# Side chains at the interface of a nanobody and a helix-turn-helix protein

The target, a helix-turn-helix protein from Bradyrhizobium, has the sequence: MKAKSKSRIDGYVGARIRQSRVALNLNQEQLAKALGISFQQIQNYEKGANGVSAVRLFDICKILNVSLASMFPQDRSESSPRALTHFPADNRTNAA

The starting nanobody has the sequence: EVQLVESGGGLVQPGGSLRLSCAASGFFMSDNNQAWFRQAPGKEREFVAESMEPAFYYYGASVVGRFTMSRDDSKNTVYLQMNSLRAEDTAVYYCAAIYDGGRPLDLTYWGQGTLVTVSS

This is the structural model for those sequences.
């Protein structure tokens, strides 16, 4: 009974797709047609039932005229676990 | 007939608070997601808050931490408590009922809007 779950992030991304689509007064069928996919696939994305590939999400954001970053929690929203502050870098970091 | 009627808008000073109400008729709130959007003059409509199910809410980045959505299914009403208001919160606020994508008819119903003006 160990299923890999992405439901919280998939749920959040799906909600952002729906909210951005509704803000433009588009229905799910119109978005599906613009993407060349089925209406059911849009439904599943918006419910968080299916994960959205990065390429597909990029295309959705272009159609809805929103930034890719806006599909994910920001500092002051219902946040994900804390991100790393930076990765080790080459000798150009300018750290004192 | 599906109707959404917003109320509670008005003029308020920066830092102040307002509570908006959206009374619904002609449908059950259990059949859809309720949401708040806003539109400032000359700007595109912006997502504010959405109820996915009882006690689970999404907020737009510009309002998170300041606005709180709630719902009372027995009165078929949703609320938006707006605290720490700023000039940039000035907009017409719209209530929306977003039908679940599982229905054949994928419709969003909109209220008429209520004006909130935040001005010193």
């Amino acid at each position: 009974m160990k299923a890999k779950s992405k439901s919280r992030i998939d749920g959040y991304v799906g909600a952002r797709i729906r909210q951005s689509r509704v803000a433009l007064n588009l229905n799910q069928e119109q978005l599906a047609k613009a993407l060349g996919i089925s209406f059911q696939q849009i439904q599943n994305y918006e419910k968080g039932a299916n994960g959205v590939s990065a390429v597909r999400l990029f295309d959705i954001c272009k159609i809805l005229n929103v930034s890719l970053a806006s599909m994910f929690p920001q500092d002051r929203s219902e946040s994900s676990p804390r991100a790393l502050t930076h990765f080790p870098a080459d000798n150009r970091t300018n750290a004192a | 007939e599906v109707q959404l009627v917003e109320s509670g808008g008005g003029l308020v000073q920066p830092g102040g608070s307002l509570r908006l109400s959206c009374a619904a008729s002609g449908f059950f709130m259990s059949d859809n997601n309720q949401a708040w959007f806003r539109q400032a003059p000359g700007k595109e409509r912006e997502f504010v808050a959405e109820s996915m199910e009882p006690a689970f809410y999404y907020y737009g980045a510009s309002v998170v931490g300041r606005f709180t959505m709630s719902r009372d299914d027995s009165k078929n009403t949703v609320y938006l408590q707006m605290n720490s208001l700023r000039a940039e919160d000035t907009a017409v606020y719209y209530c929306a009922a977003i039908y679940d994508g599982g229905r054949p008819l994928d419709l969003t119903y909109w209220g008429q809007g209520t004006l909130v003006t935040v001005s010193s």

Residues are numbered sequentially along each chain, without an antibody numbering scheme. The starting site centres on the target helix bearing Tyr12, Ala15, Arg18, Gln19, Val22 and Ala23, and extends to Gln28. The nanobody meets it with CDR2, CDR3 and the framework residues Phe37, Phe47 and Trp110.

All structures and changes in binding described here are computed predictions, not laboratory measurements. Each variant is made from, and compared with, the best design so far, called the working design.

## CDR1 and CDR3 at the rim of the site

The first variant has threonine in place of Asn33 in CDR1 and tyrosine in place of Gly101 in CDR3. Asn33 grazes the target's Arg18, while Gly101 brushes its Gln28, Phe39 and Gln43. For this variant, the predicted strength of binding shrinks sharply. No reliable pose emerges, and the effects of the two mutations cannot be separated.

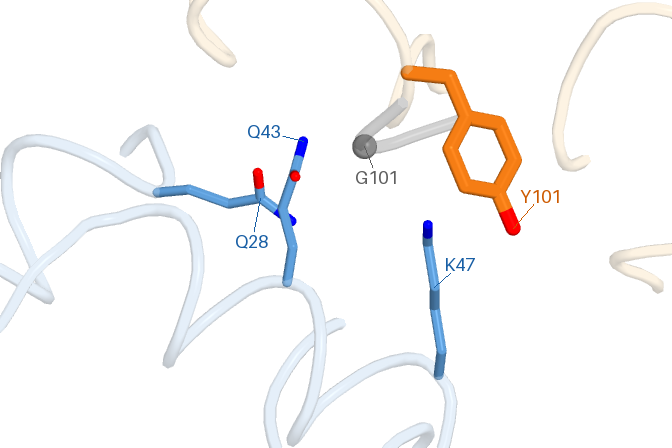
Tyrosine in place of Gly101 near Gln28, Gln43 and Lys47, with the old side chain gray, the new one orange and target residues blue. Throughout, dashed lines are the polar contacts of just the one model drawn; the description keeps to bonds found in a majority of the models.

The same glycine is next changed alone, with glutamate in place of Gly101. As a result, much of the predicted affinity is lost, and the nanobody again finds no dependable position. Both replacements are far larger than glycine, so the loop may lack room here or need a backbone shape that glycine permits.

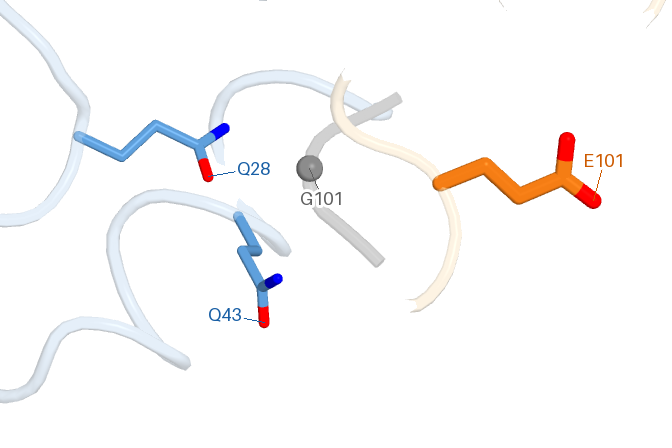
Glutamate in place of Gly101, overlaid on the earlier pose beside the target's Gln28 and Gln43.

## CDR2 and its CDR3 neighbours

Valine in place of Phe56 is combined with leucine in place of Tyr59, at two CDR2 positions that have no consistent contact with the target. The pair is predicted to stabilize the complex, and this variant becomes the working design.

The pose shifts and engages a loop in the target's C-terminal tail. Val56 rests against its Pro81 and Arg82, and Leu59 against Arg82. The nanobody's Ala55 and Tyr57 form backbone-to-backbone hydrogen bonds with the target's Leu84 and Arg82 respectively, while Tyr58 gives up its bond to the backbone of the target's Gly11. Smaller side chains plausibly let the tail lie along CDR2 like an added strand, although neither mutation can be credited alone.

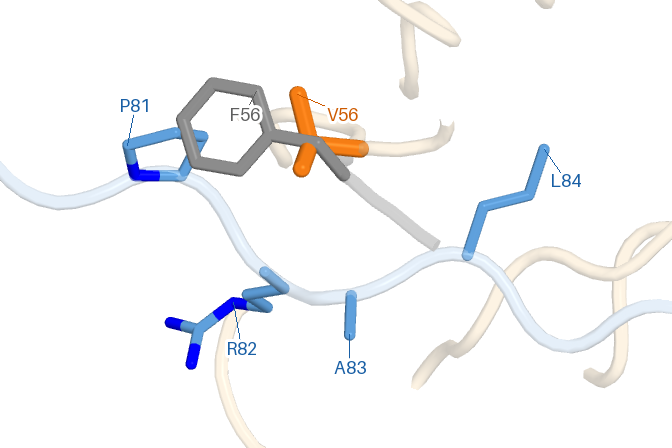
Valine in place of Phe56 beside the target's Pro81, Arg82, Ala83 and Leu84, with the old nanobody overlaid on the new pose.

Phenylalanine in place of Tyr58 is paired with proline in place of Asp106 in CDR3. Tyr58 now lies against the target's Tyr12, Ala15 and Pro81, while Asp106 touches its Asn27 and Gln28 and hydrogen-bonds to the Gln28 backbone. Predicted affinity after these mutations is greatly reduced.

In a shifted pose, Phe58 keeps Tyr12 and Ala15 but loses Pro81, and Pro106 only leans on Gln28. The backbone bond from the nanobody's Ala55 to the tail also disappears. Either the missing hydroxyl or proline's rigidity could be responsible.

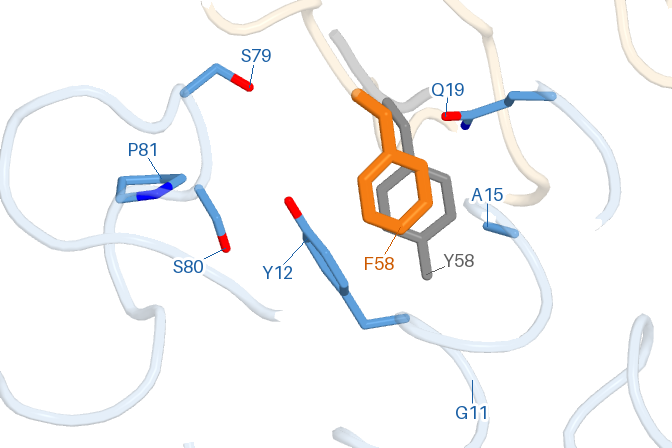
Phenylalanine in place of Tyr58 among the target's Tyr12, Ala15, Gln19 and Pro81.

Another variant has valine in place of Ile98, a CDR3 residue lying against the target's Arg18 and Val22, and glutamate in place of Asp106, the neighbour of the target's Asn27 and Gln28. Following these mutations, the modelled complex is far less stable and has no trustworthy pose. Valine may leave a gap against the helix, but this pair alone cannot establish that.

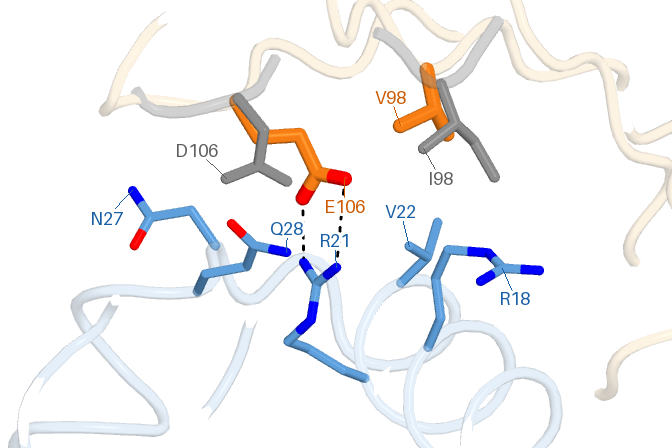
Valine in place of Ile98 and glutamate in place of Asp106, with the target's Arg18, Arg21, Val22, Asn27 and Gln28.

Glycine in place of Ala55 removes the methyl group from a residue whose backbone bonds to the target's Leu84. This variant is expected to bind on par with the working design, which is retained. Gly55 makes the same bond, suggesting that the methyl contributes little.

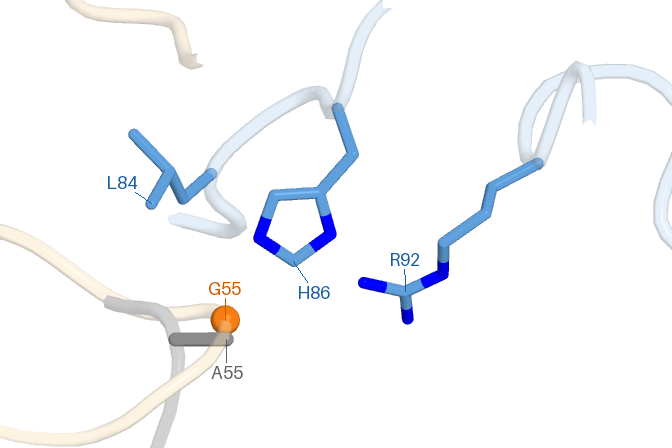
Glycine in place of Ala55 near the target's Leu84, His86 and Arg92.

Phenylalanine in place of Tyr57 comes with tyrosine in place of Leu105 in CDR3. Besides its backbone bond to the target's Arg82, Tyr57 lies along Arg82, Ala83 and Leu84, whereas Leu105 only skims the target's Glu29. For this variant, the computed strength of binding shrinks.

Tyr105 reaches the target's Asn27 and Glu29, but the pose moves, Phe57 has no lasting contact, and Ala55 loses its bond to the tail. The nanobody's Asp106 also sits near the like-charged Glu46 of the target. A weaker hold on the tail may explain the result, though either mutation could cause it.

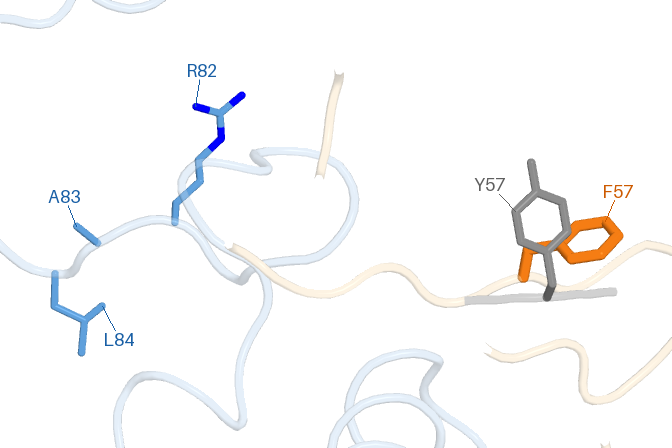
Phenylalanine in place of Tyr57, with the target's Arg82, Ala83 and Leu84.

Arginine in place of Tyr57 changes this tail-facing residue alone. As a result, a large part of the predicted affinity is lost, and no credible pose remains. A flexible, positive side chain is probably a poor substitute for a flat ring, especially beside the target's Arg82.

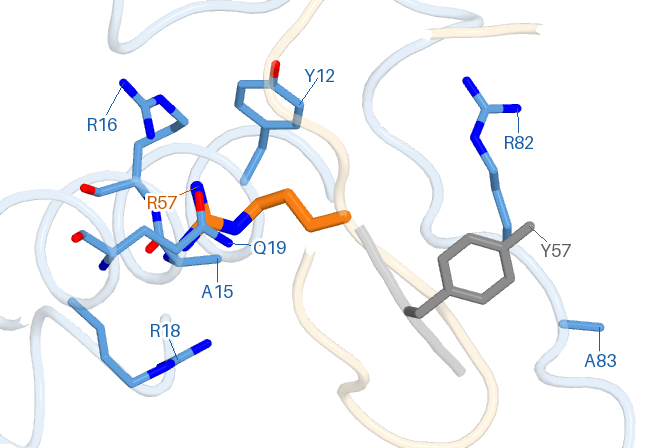
Arginine in place of Tyr57, overlaid on the earlier pose with the target's Arg16, Arg18, Arg82 and Ala83.

## Charged positions on CDR2 and CDR3

Glutamate in place of Asp106, this time alone, lengthens the side chain that bonds to the target's Gln28 backbone. The mutation is predicted to destabilize the complex. Glu106 forms a salt bridge with the target's Arg21 and still touches Gln28, but it loses the hydrogen bond and approaches the target's Glu46, where repulsion may offset the bridge. The decline is milder than when valine also occupies position 98, which suggests that Ile98 matters.

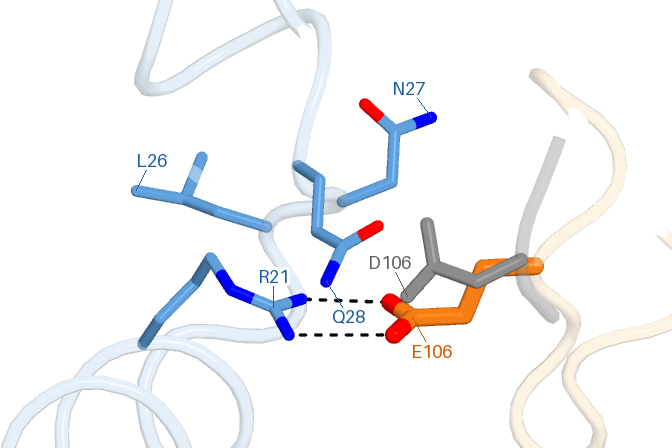
Glutamate in place of Asp106 beside the target's Arg21, Leu26, Asn27 and Gln28.

Glutamate in place of Leu59 introduces a charge where the nanobody rests on the target's Arg82. Modelled affinity after this mutation is reduced. Glu59 forms a salt bridge with Arg82, but framework Met69 loses contact with the target's Leu84. An exposed ion pair competes with water and may be worth less than the nonpolar packing it replaces.

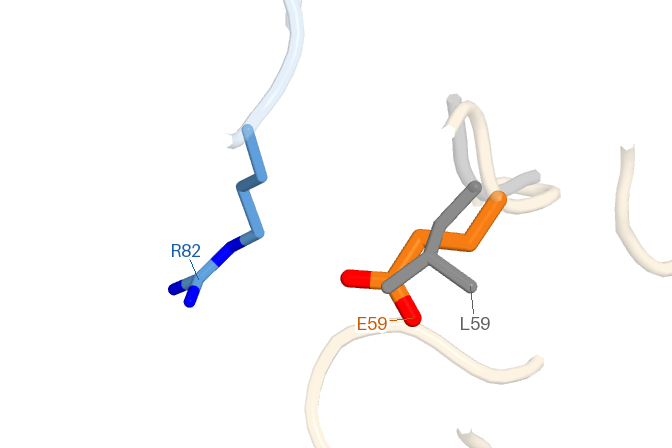
Glutamate in place of Leu59 next to the target's Arg82.

Isoleucine in place of Glu50 alters a CDR2 residue that lies against the target's Arg18, forms a salt bridge with it and hydrogen-bonds to the target's Gln19. Following this mutation, the predicted complex is much less stable, with no well-defined pose. A hydrocarbon side chain can supply neither polar interaction, probably leaving both target residues unsatisfied.

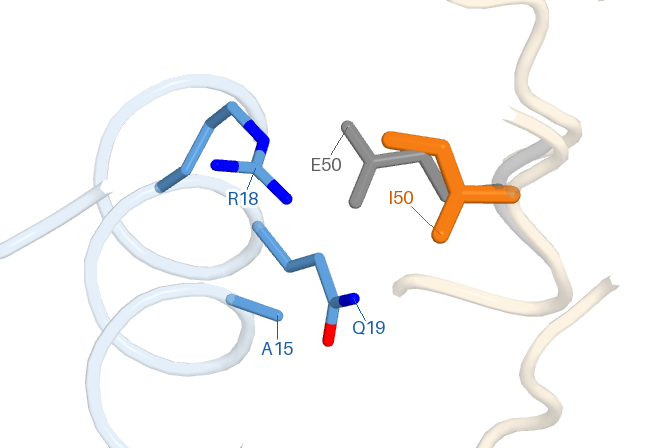
Isoleucine in place of Glu50, overlaid on the earlier pose with the target's Ala15, Arg18 and Gln19.

Glutamine in place of Glu50 keeps the size and hydrogen-bonding capacity of that side chain but removes its charge. This variant is expected to bind far more weakly than the working design, and it too lacks a reliable pose. Taken together, the two replacements point to the negative charge opposite the target's Arg18 as the feature that counts.

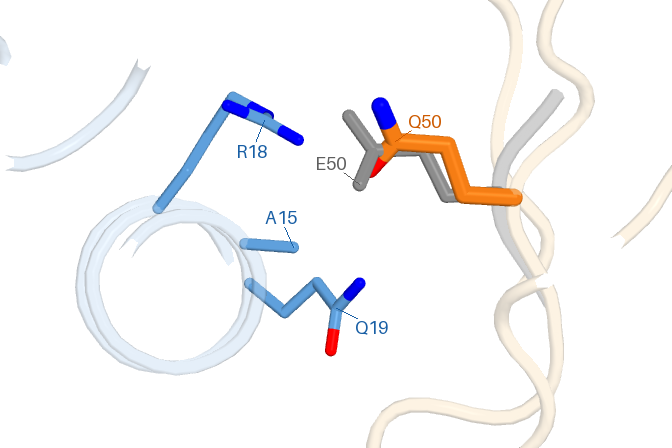
Glutamine in place of Glu50, overlaid on the earlier pose with the target's Ala15, Arg18 and Gln19.

Tyrosine in place of Arg103 changes a CDR3 residue that only grazes the target's Phe39. For this variant, the predicted strength of binding falls steeply. Tyr103 touches Phe39 just as lightly, while elsewhere the nanobody's Val56 and Met69 lose hold of the target's Arg82 and Leu84. The local contacts do not explain so large an effect.

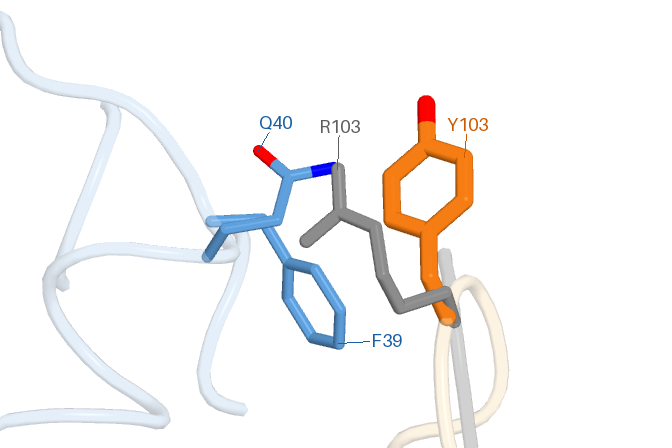
Tyrosine in place of Arg103 near the target's Phe39 and Gln40, with the old nanobody overlaid on the new pose.

## CDR2 aromatics and the adjoining CDR1

Aspartate in place of Tyr57 puts a short acid where the ring runs along the target's Arg82, Ala83 and Leu84. As a result, predicted affinity drops heavily. The pose shifts, Asp57 makes no consistent contact, and the nanobody's Ala55 and Val56 lose their contacts with the tail. A charge complementary to Arg82 apparently cannot replace the broad surface of tyrosine.

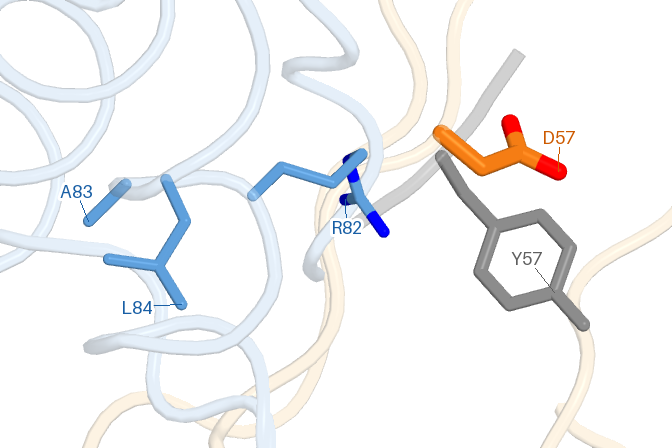
Aspartate in place of Tyr57, with the target's Arg82, Ala83 and Leu84.

Leucine in place of Tyr58 removes the ring that touches both the target's helix, at Tyr12 and Ala15, and its tail, at Pro81. This is predicted to destabilize the complex severely, and no convincing pose is found. Leucine may be too short to span the two surfaces. Since the phenylalanine variant also loses Pro81, the full length of tyrosine may matter, although that variant carries a second mutation.

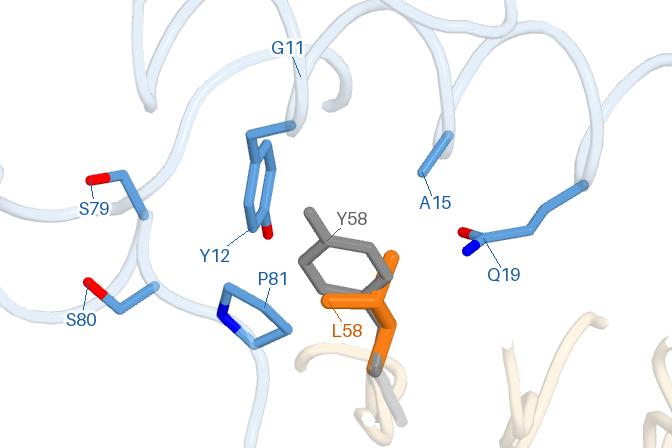
Leucine in place of Tyr58, overlaid on the earlier pose among the target's Tyr12, Ala15, Gln19 and Pro81.

Serine in place of Asn33 shortens the CDR1 residue that brushes the target's Arg18. Computed affinity after this mutation is reduced. Ser33 has no persistent contact, although the nanobody's Pro54 gains a backbone hydrogen bond to the target's His86. Asparagine may help to shape the surface around Arg18, but its faint contact offers little explanation.

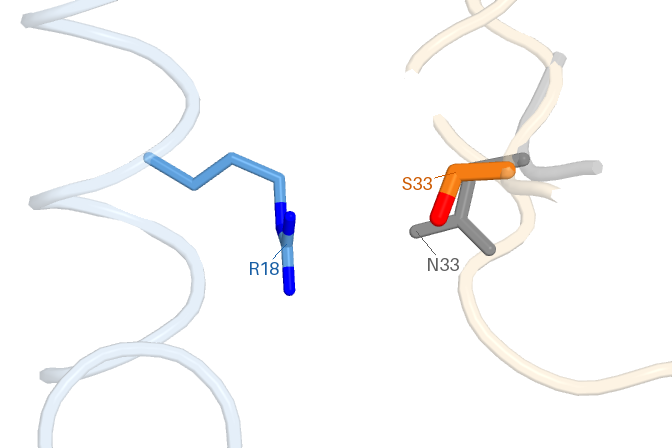
Serine in place of Asn33 near the target's Arg18.

Threonine in place of Tyr57 puts a small, strand-favouring residue where the nanobody pairs with the backbone of the target's Arg82. Following this mutation, the modelled complex is far less stable. The pose moves, Thr57 has no regular partner, and the bond from Ala55 to the target's Leu84 is lost. As with the other replacements here, backbone pairing with the tail appears to need support from the tyrosine side chain.

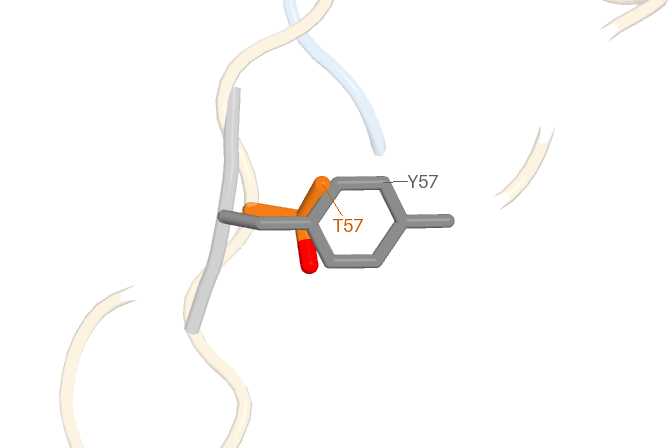
Threonine in place of Tyr57, with the old nanobody overlaid on the new pose and no target residue near enough to draw.

## The flanks of CDR3

Serine in place of Asp100 is combined with asparagine in place of Thr108. Asp100 lightly touches the target's Gln43 and Lys47, and Thr108 its Val22. This variant is expected to bind much more weakly than the working design, and its placement is uncertain. Lost attraction to Lys47 or a more polar neighbour for Val22 could contribute, but the two cannot be told apart.

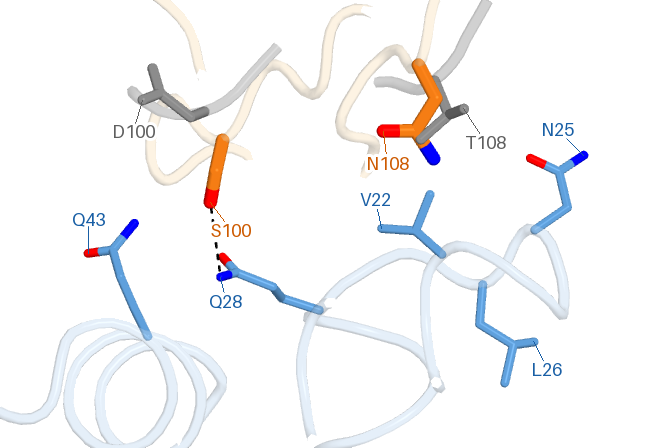
Serine in place of Asp100 and asparagine in place of Thr108, with the target's Val22, Asn25, Gln28 and Gln43.

Glycine in place of Asp106 removes the side chain that touches the target's Asn27 and Gln28 and bonds to the Gln28 backbone. For this variant, the predicted strength of binding grows, and it becomes the working design.

Gly106 merely skims Asn27, so its own contacts do not explain the gain. Glycine may let CDR3 settle more comfortably while removing an acid from the vicinity of the target's Glu46. That reading fits the results with glutamate, which keeps the charge, and proline, which stiffens the loop but is only seen alongside another mutation.

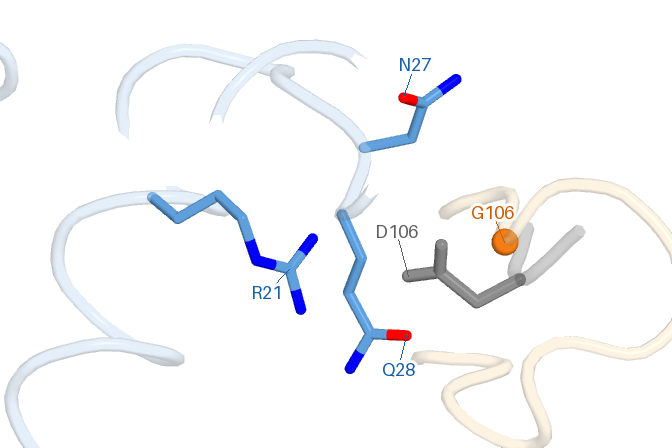
Glycine in place of Asp106 beside the target's Arg21, Asn27 and Gln28.

## The assembled interface

The best design overall carries valine in place of Phe56, leucine in place of Tyr59 and glycine in place of Asp106. It is predicted to bind far better than the starting nanobody, with a confidently modelled interface.

Its sequence is: EVQLVESGGGLVQPGGSLRLSCAASGFFMSDNNQAWFRQAPGKEREFVAESMEPAVYYLGASVVGRFTMSRDDSKNTVYLQMNSLRAEDTAVYYCAAIYDGGRPLGLTYWGQGTLVTVSS

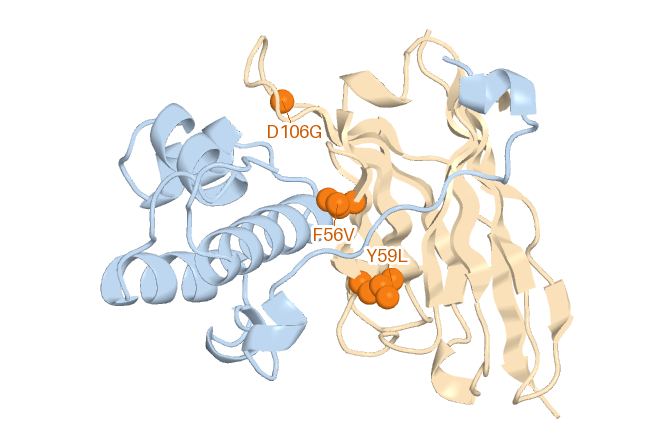
The whole final complex, with the target pale blue, the nanobody pale orange and side chains that differ from the start as orange spheres.

The predictions favour a binder that holds both the target's helix and its tail. On the helix, they call for a negative charge at nanobody position 50, where glutamate meets the target's Arg18 and Gln19. Nonpolar surface surrounds this polar centre: the nanobody's Ile98, Phe37, Thr108 and Trp110 cover the target's Val22, and Phe47 lies on Gln19. Of these, only Ile98 and Thr108 are varied, both in paired mutations.

Along the tail, the predictions favour tyrosine at nanobody positions 57 and 58, the first supporting backbone pairing and the second linking helix to tail. Valine at 56 and leucine at 59, favoured as a pair, supply compact nonpolar surfaces against the target's Pro81 and Arg82, while position 55 accepts alanine or glycine. The framework extends this contact, with Met69 on the target's Leu84 and the backbone of Arg71 bonding to its Thr85 and Phe87.

In CDR3, the predictions favour glycine at 106 and at 101, whose backbone bonds to the target's Gln43 in the best design. They also favour retaining Arg103 and, in CDR1, Asn33, despite their faint contacts. They argue against neutralizing Glu50, replacing either CDR2 tyrosine, enlarging Gly101, and placing glutamate at 59 or 106, where a new salt bridge comes with weaker predicted binding.